The starting design is a 64-residue minibinder that lays its strands against a bacterial short-chain dehydrogenase/reductase. No binding was tested in the lab: all structures and outcomes here are computed.

Target sequence: MSFRQNLLEGKTAVVTGGTQGIGRAITEELAALGARVYAAGLPSPGQEPYRHATVTEVIVDVTSDKDVAAFAASLDKVDVLINCAGIIARVEEFKLPVFERVIDVNLVGTMRLCEALRPLLAASTGCIVNMASMLSFFGGGLVPGYSASKGGIAQLTKSLAIAYAADGIRVNAVAPAGSPHL

Starting design: PRYRAYLLQYTPKPLDPPNATEIDDDVVVVDIDDDDLDDDEPAVRIYVDEETGNVLVGVFFPVD

Predicted complex (target, then binder):
């Protein structure tokens, strides 16, 4: 037994929204298991340093084709993609521009990273975990954009599990009961 | 149980996390009573299928 807790030794992971909140916790846990982790998100000033030297922070706006294309081009391999980038704006989501912004970050951003990293994930026969929500199923009265985006992510996950199966890519999700994006 | 996570598993070889209960076709509930989680909310656990390399993420929020 040389590395009892290094289940992800030699693996490369990408965590969108991985610089703060629950995404940062996921980043730290993957690194603790021996993964090389790219925390792909927005700047997180004032946070403690990452606990593991195998974490690399990369500034990536998931709504930017240019950022995502440049990021994908910079990578040698990806074994695990965690799509944790997201926003929620209670009450304000009844304004159409805010609603559209929430959809763009949460839903379109998830699809953008999946498709951009698909060639690398295929080469590794890797996997994807998307961040859905219990609101994918129940809806929230103050969050029509967030609820719609998370319902969309649940269906997108099913669709990509089918479409990416030929590449050997497994696609699943987690449905937090609270807000993972704060 | 003090904390709960909901997992949506769509792949042919789903992981079977400890203390997992299937409540719908694709929905699995994982419950834990880990006192180490009291200070760090929400808690995260990574589940790895060593045979396939598949990864699931548990995001645990308090219950009752």
């Amino acid at each position: 037994m040389s590395f009892r807790q290094n289940l992800l030794e030699g693996k490369t992971a990408v965590v969108t929204g991985g610089t703060q909140g629950i995404g940062r916790a996921i980043t730290e846990e993957l690194a603790a298991l021996g993964a090389r982790v790219y925390a792909a998100g927005l700047p997180s000033p004032g946070q403690e340093p990452y606990r593991h030297a195998t974490v690399t922070e990369v500034i990536v706006d998931v709504t930017s084709d240019k950022d995502v294309a440049a990021f994908a081009a910079s990578l040698d391999k990806v074994d695990v993609l965690i799509n944790c980038a997201g926003i929620i704006a209670r009450v304000e989501e009844f304004k159409l521009p805010v609603f559209e912004r929430v959809i763009d970050v949460n839903l379109v951003g998830t699809m953008r990273l999946c498709e951009a990293l698909r060639p690398l994930l295929a080469a590794s026969t890797g996997c994807i975990v998307n961040m859905a929500s219990m609101l994918s199923f129940f809806g929230g009265g103050l969050v029509p954009g967030y609820s719609a985006s998370k319902g969309g992510i649940a269906q997108l996950t099913k669709s990509l599990a089918i479409a990416y199966a030929a590449d050997g890519i497994r696609v699943n999700a987690v449905a937090p009961a609270g807000s993972p994006h704060l | 149980p003090r904390y709960r996570a909901y997992l949506l598993q769509y792949t042919p070889k789903p992981l079977d996390p400890p203390n997992a209960t299937e409540i719908d076709d694709d929905v699995v509930v994982v419950d834990i009573d880990d006192d180490d989680l009291d200070d760090d909310e929400p808690a995260v656990r990574i589940y790895v299928d060593e045979e396939t390399g598949n990864v699931l993420v548990g995001v645990f929020f308090p219950v009752d």

In the binder's first strand, Tyr6 and Leu8 pair backbone to backbone with target Ala175 and Ala173. Its fourth strand sets Val44, Ile46 and Val48 against the target helix spanning Ile22 to Leu33 and a nearby loop. Its fifth runs from target Arg170 to the loop at Pro176. Every swap is in the binder, and each trial is built on the current lead, the best design so far. Swaps carry forward only when their variant takes the lead.

The first trial puts glutamate in place of Leu8, histidine in place of Tyr10 and arginine in place of Val59. Leu8 rests on target Phe137, Tyr10 on Thr157 and Lys158, and Val59 on Ile22, Val174 and Pro176. After these swaps, predicted affinity is much lower. No reliable pose emerges, plausibly because two charges land on nonpolar surfaces with nothing to replace the water they shed.

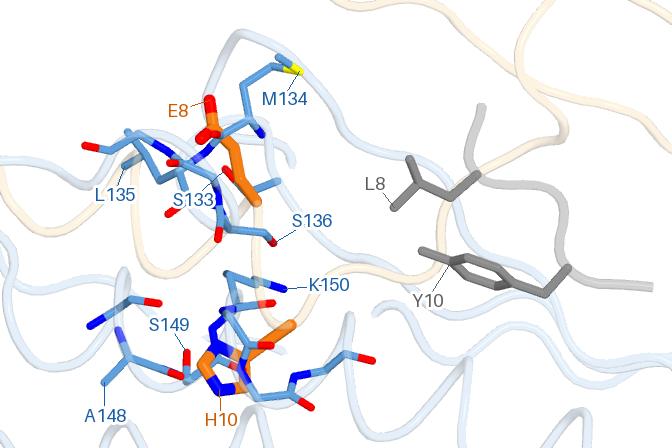
Histidine at 10 and glutamate at 8, overlaid on the earlier pose near target Met134 and Phe137, with old side chains gray, new ones orange and target residues blue. Dashes in these pictures mark polar contacts in a single prediction; a bond that most other predictions lack is treated as absent in the text.

Next come asparagine in place of Gln9, glutamine in place of Asn54 and proline in place of Val55. Gln9 grazes target Asn172, Asn54 leans on Arg170, and Val55 sits against Val80 and Cys127. This combination probably impairs binding severely. The binder's placement becomes uncertain. Proline is the likeliest culprit, since it lacks the backbone NH used in strand pairing.

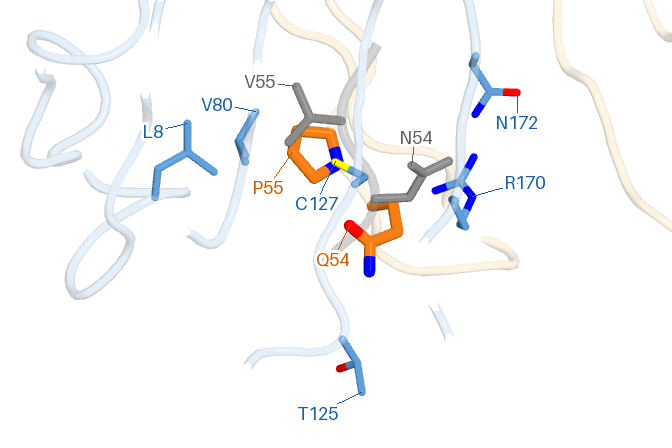
Proline at 55 and glutamine at 54, with target Val80, Cys127 and Arg170.

Trial 3 has valine in place of Leu8, tryptophan in place of Thr52, methionine in place of Val55 and arginine in place of Val57. Leu8 and Val55 cover target Phe137 and Val80, respectively; Thr52 makes a backbone hydrogen bond to Arg170, and Val57 touches Ile26 and Val129. What this variant does to predicted binding is reduce it sharply. It has no dependable pose, perhaps because arginine brings length and charge to a hydrophobic site.

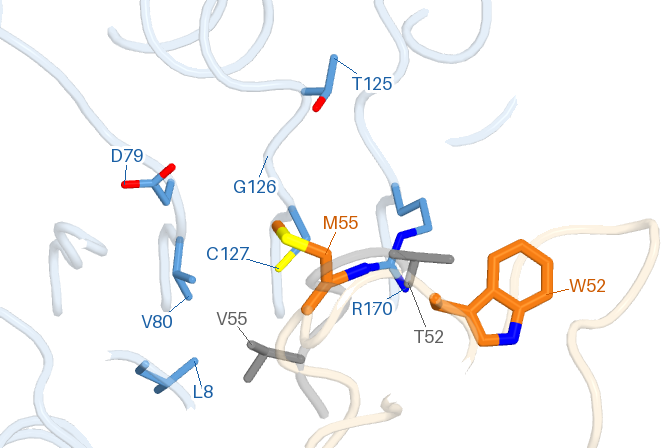
Methionine at 55 and tryptophan at 52, with target Val80, Cys127 and Arg170.

Trial 4 uses phenylalanine in place of Pro42, glutamine in place of Leu56 and glutamate in place of Phe61. The old residues lie against target Ile22, Asn172 and the Pro176–Gly178 loop, respectively. Bottom line: greatly improved predicted binding, and this becomes the current lead. Phe42 covers target Ala25 as well as Ile22. Gln56 hydrogen-bonds to the target backbone at Ala173, and Glu61 does so at Ala177 and Gly178 while still touching Pro176. Broader packing and polar partners for the backbone could both help, though no swap is tested alone.

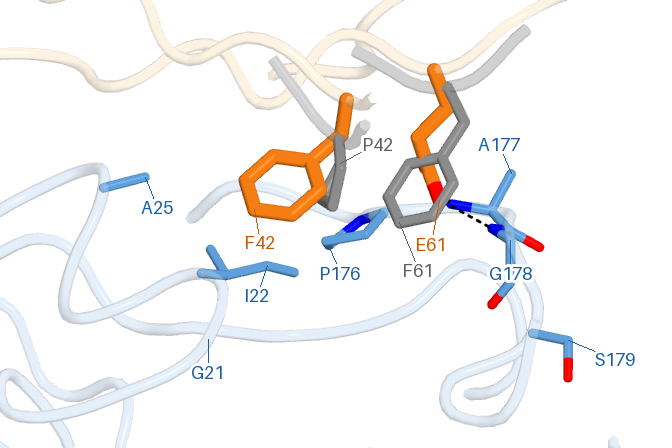
Glutamate at 61 and phenylalanine at 42, with target Ile22, Ala25 and Pro176 to Gly178.

The fifth trial puts valine in place of Tyr6, glutamate in place of Thr11, lysine in place of Val44 and tyrosine in place of Gly53. Tyr6 covers target Met134, Ala175 and Ala177, and Thr11 meets Arg170 and Asn172. Val44 contacts target Ala25, Ile26 and Glu29, while Gly53 skims Cys127 and Arg170. Here is the call: predicted binding is far down. The pose is unresolved. Removing a ring, charging a packing position and adding bulk at a glycine could each contribute.

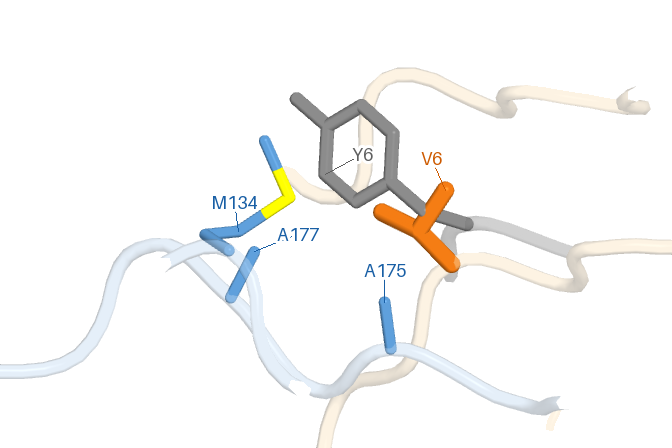
Valine at 6, with target Met134, Ala175 and Ala177.

Trial 6 brings phenylalanine in place of Tyr6, methionine in place of Leu8, arginine in place of Tyr10 and leucine in place of Phe42. The originals touch target Met134, Phe137, Thr157 with Lys158, and Ile22 with Ala25, respectively. With these swaps present, modelled binding appears greatly diminished. Phe6 and Met8 keep their strand pairing, but Arg10 trades target Thr157 for Ala161, and Leu42 loses Ala25. Reduced coverage and a positive charge beside target Lys158 may explain the drop.

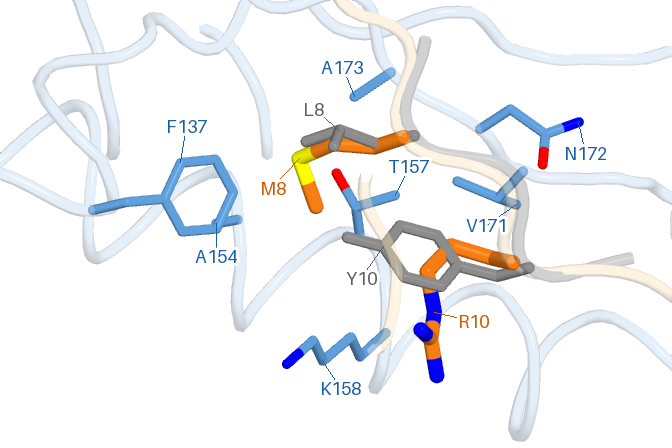
Methionine at 8 and arginine at 10, with target Phe137, Thr157 and Lys158.

Trial 7 takes histidine in place of Tyr6, valine in place of Asp34 and glutamate in place of Asp36. Only Tyr6 steadily touches the target, at Met134, Ala175 and Ala177. After the swaps, computed affinity is lower. His6 stays paired with target Ala175 but loses Ala177, suggesting that the smaller ring covers this patch less well. Both loop replacements remain off the interface.

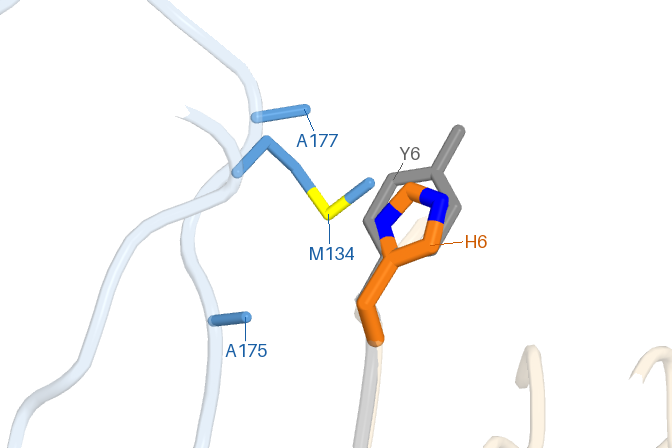
Histidine at 6, with target Met134, Ala175 and Ala177.

The eighth trial combines valine in place of Leu7, glutamate in place of Leu8, alanine in place of Val48 and valine in place of Asn54. Binder Leu7 brushes target Val174, and binder Leu8 rests on Phe137. Val48 meets the target's own Leu7 and Leu8, and Asn54 its Arg170. The set probably weakens binding a great deal. As in the earlier variant with Glu8, no trustworthy pose is found, consistent with a charge fitting poorly beside target Phe137.

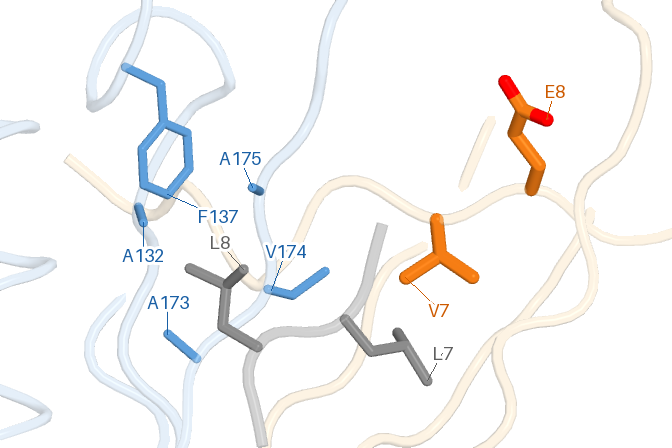
Glutamate at 8 and valine at 7, overlaid on the earlier pose near target Phe137 and Ala173 to Ala175.

Trial 9 has lysine in place of Arg2, isoleucine in place of Leu15, glycine in place of Asn19 and lysine in place of Glu22. None of these residues holds a steady contact with the target. What the variant does to predicted binding is improve it, so it becomes the current lead. The replacements make no lasting contacts either, leaving the gain unexplained by the interface. An effect on the binder's own fold is possible.

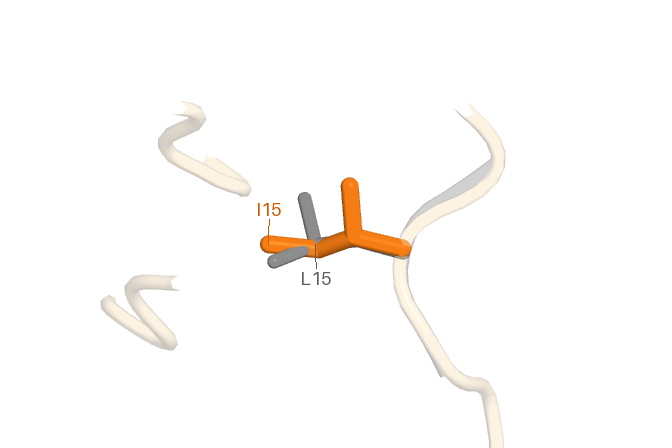
Isoleucine at 15, with no target residue close enough to draw.

Trial 10 puts methionine in place of Leu7, alanine in place of Asn54 and tyrosine in place of Glu61. Leu7 grazes target Ala173 and Val174, Asn54 leans on Arg170, and Glu61 bonds to the backbone of Ala177 and Gly178. Bottom line: poorer predicted binding. Met7 and Ala54 touch only lightly, and target Arg170 exchanges its bond with binder Thr52 for bonds with binder residues 11 to 13. Tyr61 lies against target Pro176 and Gly178 without glutamate's hydrogen bonds, a plausible cost.

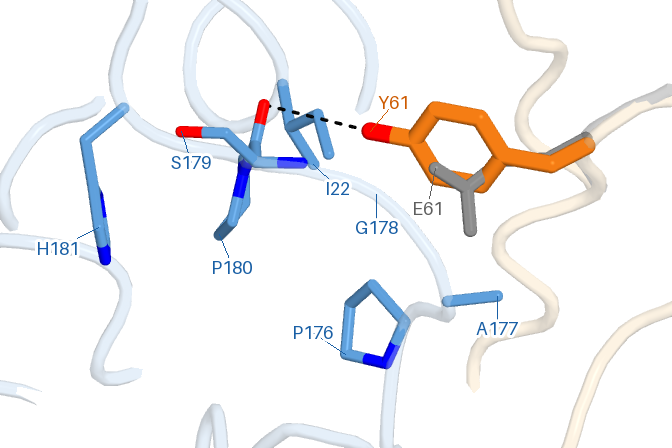
Tyrosine at 61, with the target loop from Pro176 to His181.

Next are phenylalanine in place of Tyr6, histidine in place of Leu8 and isoleucine in place of Val55. The old side chains cover target Met134, Ala175 and Ala177; Phe137; and Val80 and Cys127, respectively. The call here is that modelled binding is down. Phe6 now packs only against target Met134, His8 keeps leucine's contacts, and Ile55 also reaches target Leu8. Histidine's polarity may suit its nonpolar site poorly. Phe6 kept its contacts in trial 6, so its share is unclear.

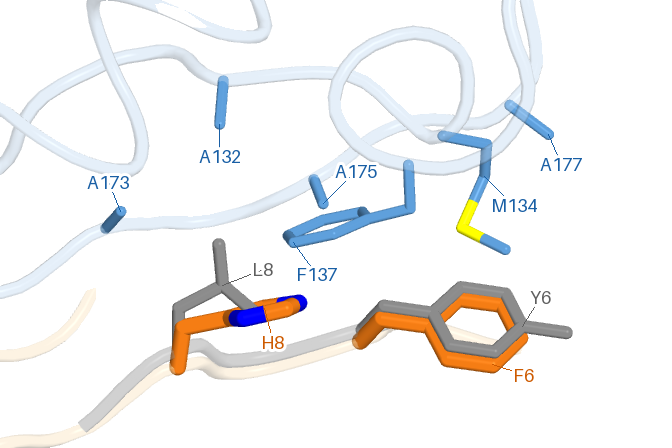
Histidine at 8 and phenylalanine at 6, with target Met134, Phe137 and Ala175.

Trial 12 uses tryptophan in place of Phe42, lysine in place of Tyr47 and isoleucine in place of Val59. In the current lead, Phe42 touches target Ile22, Ala25 and His181, Tyr47 touches Met1, and Val59 meets Ile22, Val174 and Pro176. With these swaps, predicted binding appears much diminished. Trp42 loses target His181 and Lys47 loses Met1. Ile59 adds target Met131, and binder Leu7 and Thr11 gain contacts, but Gln56 no longer bonds to target Ala173 and Asn54 leaves Arg170. Extra bulk may unseat the fifth strand.

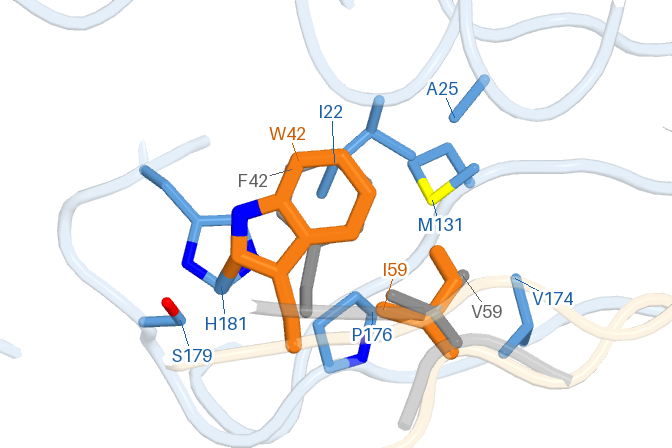
Tryptophan at 42 and isoleucine at 59, with target Ile22, Met131 and His181.

Trial 13 brings histidine in place of Tyr10, isoleucine in place of Val48, lysine in place of Asn54 and leucine in place of Glu61. These positions meet target Thr157 and Lys158, Leu7 and Leu8, Arg170, and the Pro176 loop, respectively. After the swaps, expected affinity is far lower. His10 and Ile48 keep their partners, and Lys54 bonds to the target backbone at Thr125, Gly126 and Gly168. However, the pose shifts, binder Thr11 and Thr52 lose backbone hydrogen bonds, and Leu61 cannot bond as glutamate does. Those losses seem to outweigh the new bonds.

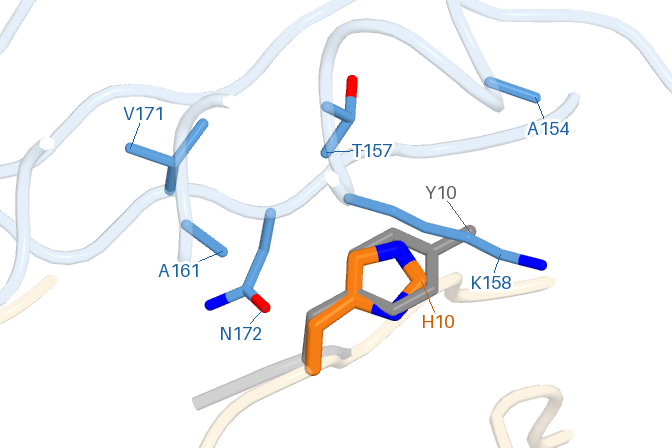
Histidine at 10, with target Thr157, Lys158 and Asn172.

Trial 14 alters the fourth strand, with tyrosine in place of Ile46, isoleucine in place of Tyr47 and alanine in place of Val48. Ile46 contacts target Glu29, Leu30 and Leu33, Tyr47 contacts Met1, and Val48 the target's Leu7 and Leu8. These swaps probably impair binding heavily. Ile47 retains target Met1, while Tyr46 reaches the target leucines that Ala48 abandons. Binder Glu50 and Val55 also lose packing, suggesting that a large ring next to a small side chain cannot reproduce the original fit.

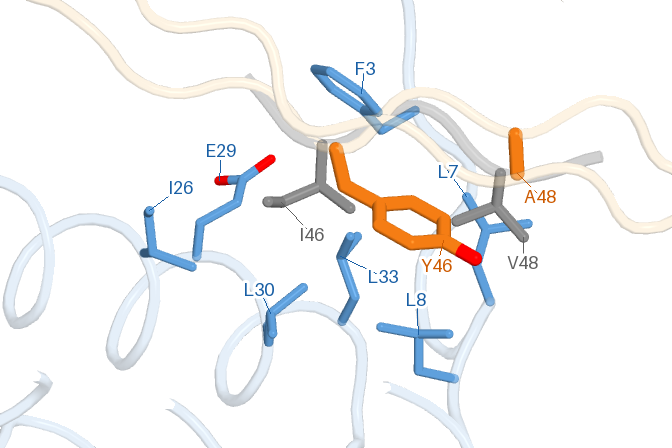
Tyrosine at 46 and alanine at 48, with target Leu7, Leu8, Leu30 and Leu33.

Trial 15 has serine in place of Val44, valine in place of Ile46 and valine in place of Glu50. The first two lie along the target helix from Ala25 to Leu33, and Glu50 rests on target Leu7. What this does to computed binding is cut it steeply. Val46 keeps its partners, but Ser44 and Val50 barely reach theirs. The smaller side chains probably leave this face underpacked.

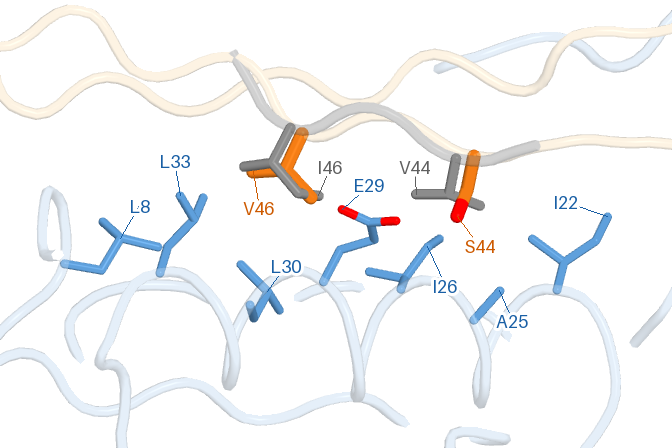
Valine at 46 and serine at 44, with target Ala25, Ile26, Glu29 and Leu33.

Trial 16 puts asparagine in place of Thr11, arginine in place of Val44 and aspartate in place of Val48. Thr11 hydrogen-bonds to target Asn172, Val44 meets Ala25, Ile26 and Glu29, and Val48 covers the target's Leu7 and Leu8. Bottom line: much poorer predicted binding. No convincing pose remains. Arginine might pair with target Glu29, but both new charges would have to displace nonpolar packing.

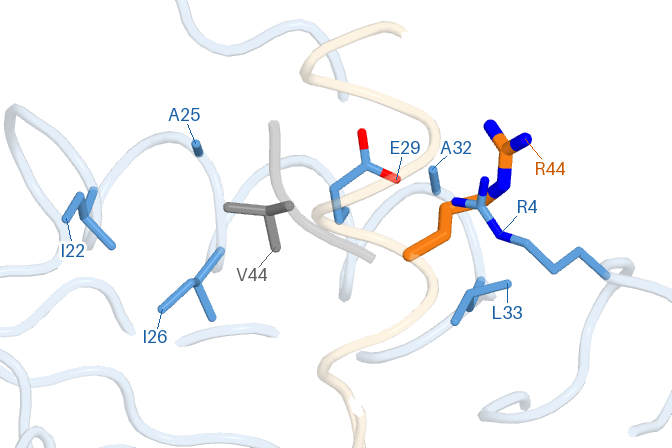
Arginine at 44, overlaid on the earlier pose near target Ala25, Ile26 and Glu29.

Trial 17 takes glutamine in place of Tyr10, methionine in place of Val44, tryptophan in place of Tyr47 and methionine in place of Glu50. The originals touch target Thr157 and Lys158, the helix around Ile26, Met1, and Leu7, respectively. Here is the call: modelled binding is well down. Both methionines preserve contacts, but Trp47 leaves target Met1, and Gln10 keeps only its backbone bond to target Asn172. The lost aromatic packing is a likely cause.

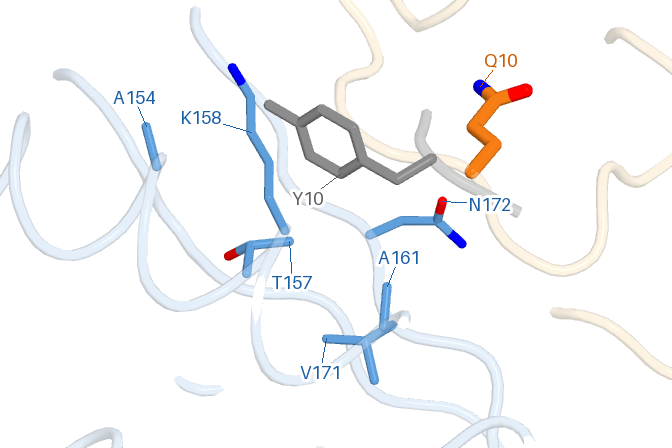
Glutamine at 10, with target Thr157, Lys158 and Asn172.

The best design overall comes from trial 9. It combines Phe42, Gln56 and Glu61 with Lys2, Ile15, Gly19 and Lys22, has a confidently modelled interface, and is predicted to bind far better than the start.

Final design: PKYRAYLLQYTPKPIDPPGATKIDDDVVVVDIDDDDLDDDEFAVRIYVDEETGNVQVGVFEPVD

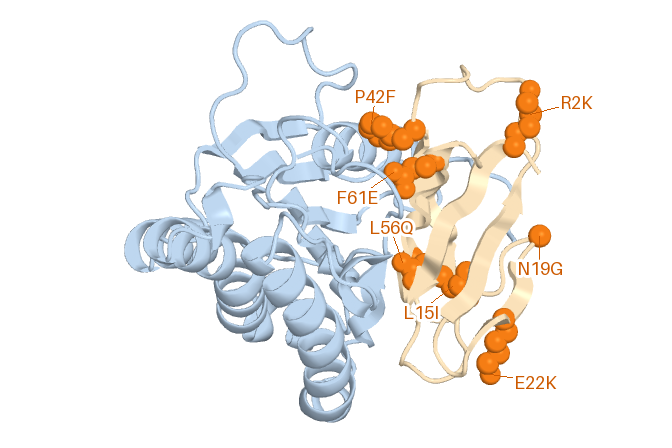
The final complex, with the target pale blue, the binder pale orange and side chains that differ from the start as orange spheres.

Because swaps always came in groups, preferences at single positions are inferences. The predictions favor a first strand paired with target Ala173 and Ala175, with binder Tyr6 over target Met134, Leu8 against Phe137, and Tyr10 across Thr157 and Lys158. They favor compact, branched hydrophobic side chains at binder positions 44, 46, 48, 55, 57 and 59, and phenylalanine at 42 against target Ile22 and Ala25. Polar side chains appear most useful where they find hydrogen-bond partners: Thr11 at target Asn172, and Gln56 and Glu61 at the target backbone. The predictions argue against charges at the hydrophobic positions, proline within the fifth strand, and shrinking or enlarging the side chains that pack against the target's Ile22–Leu33 helix.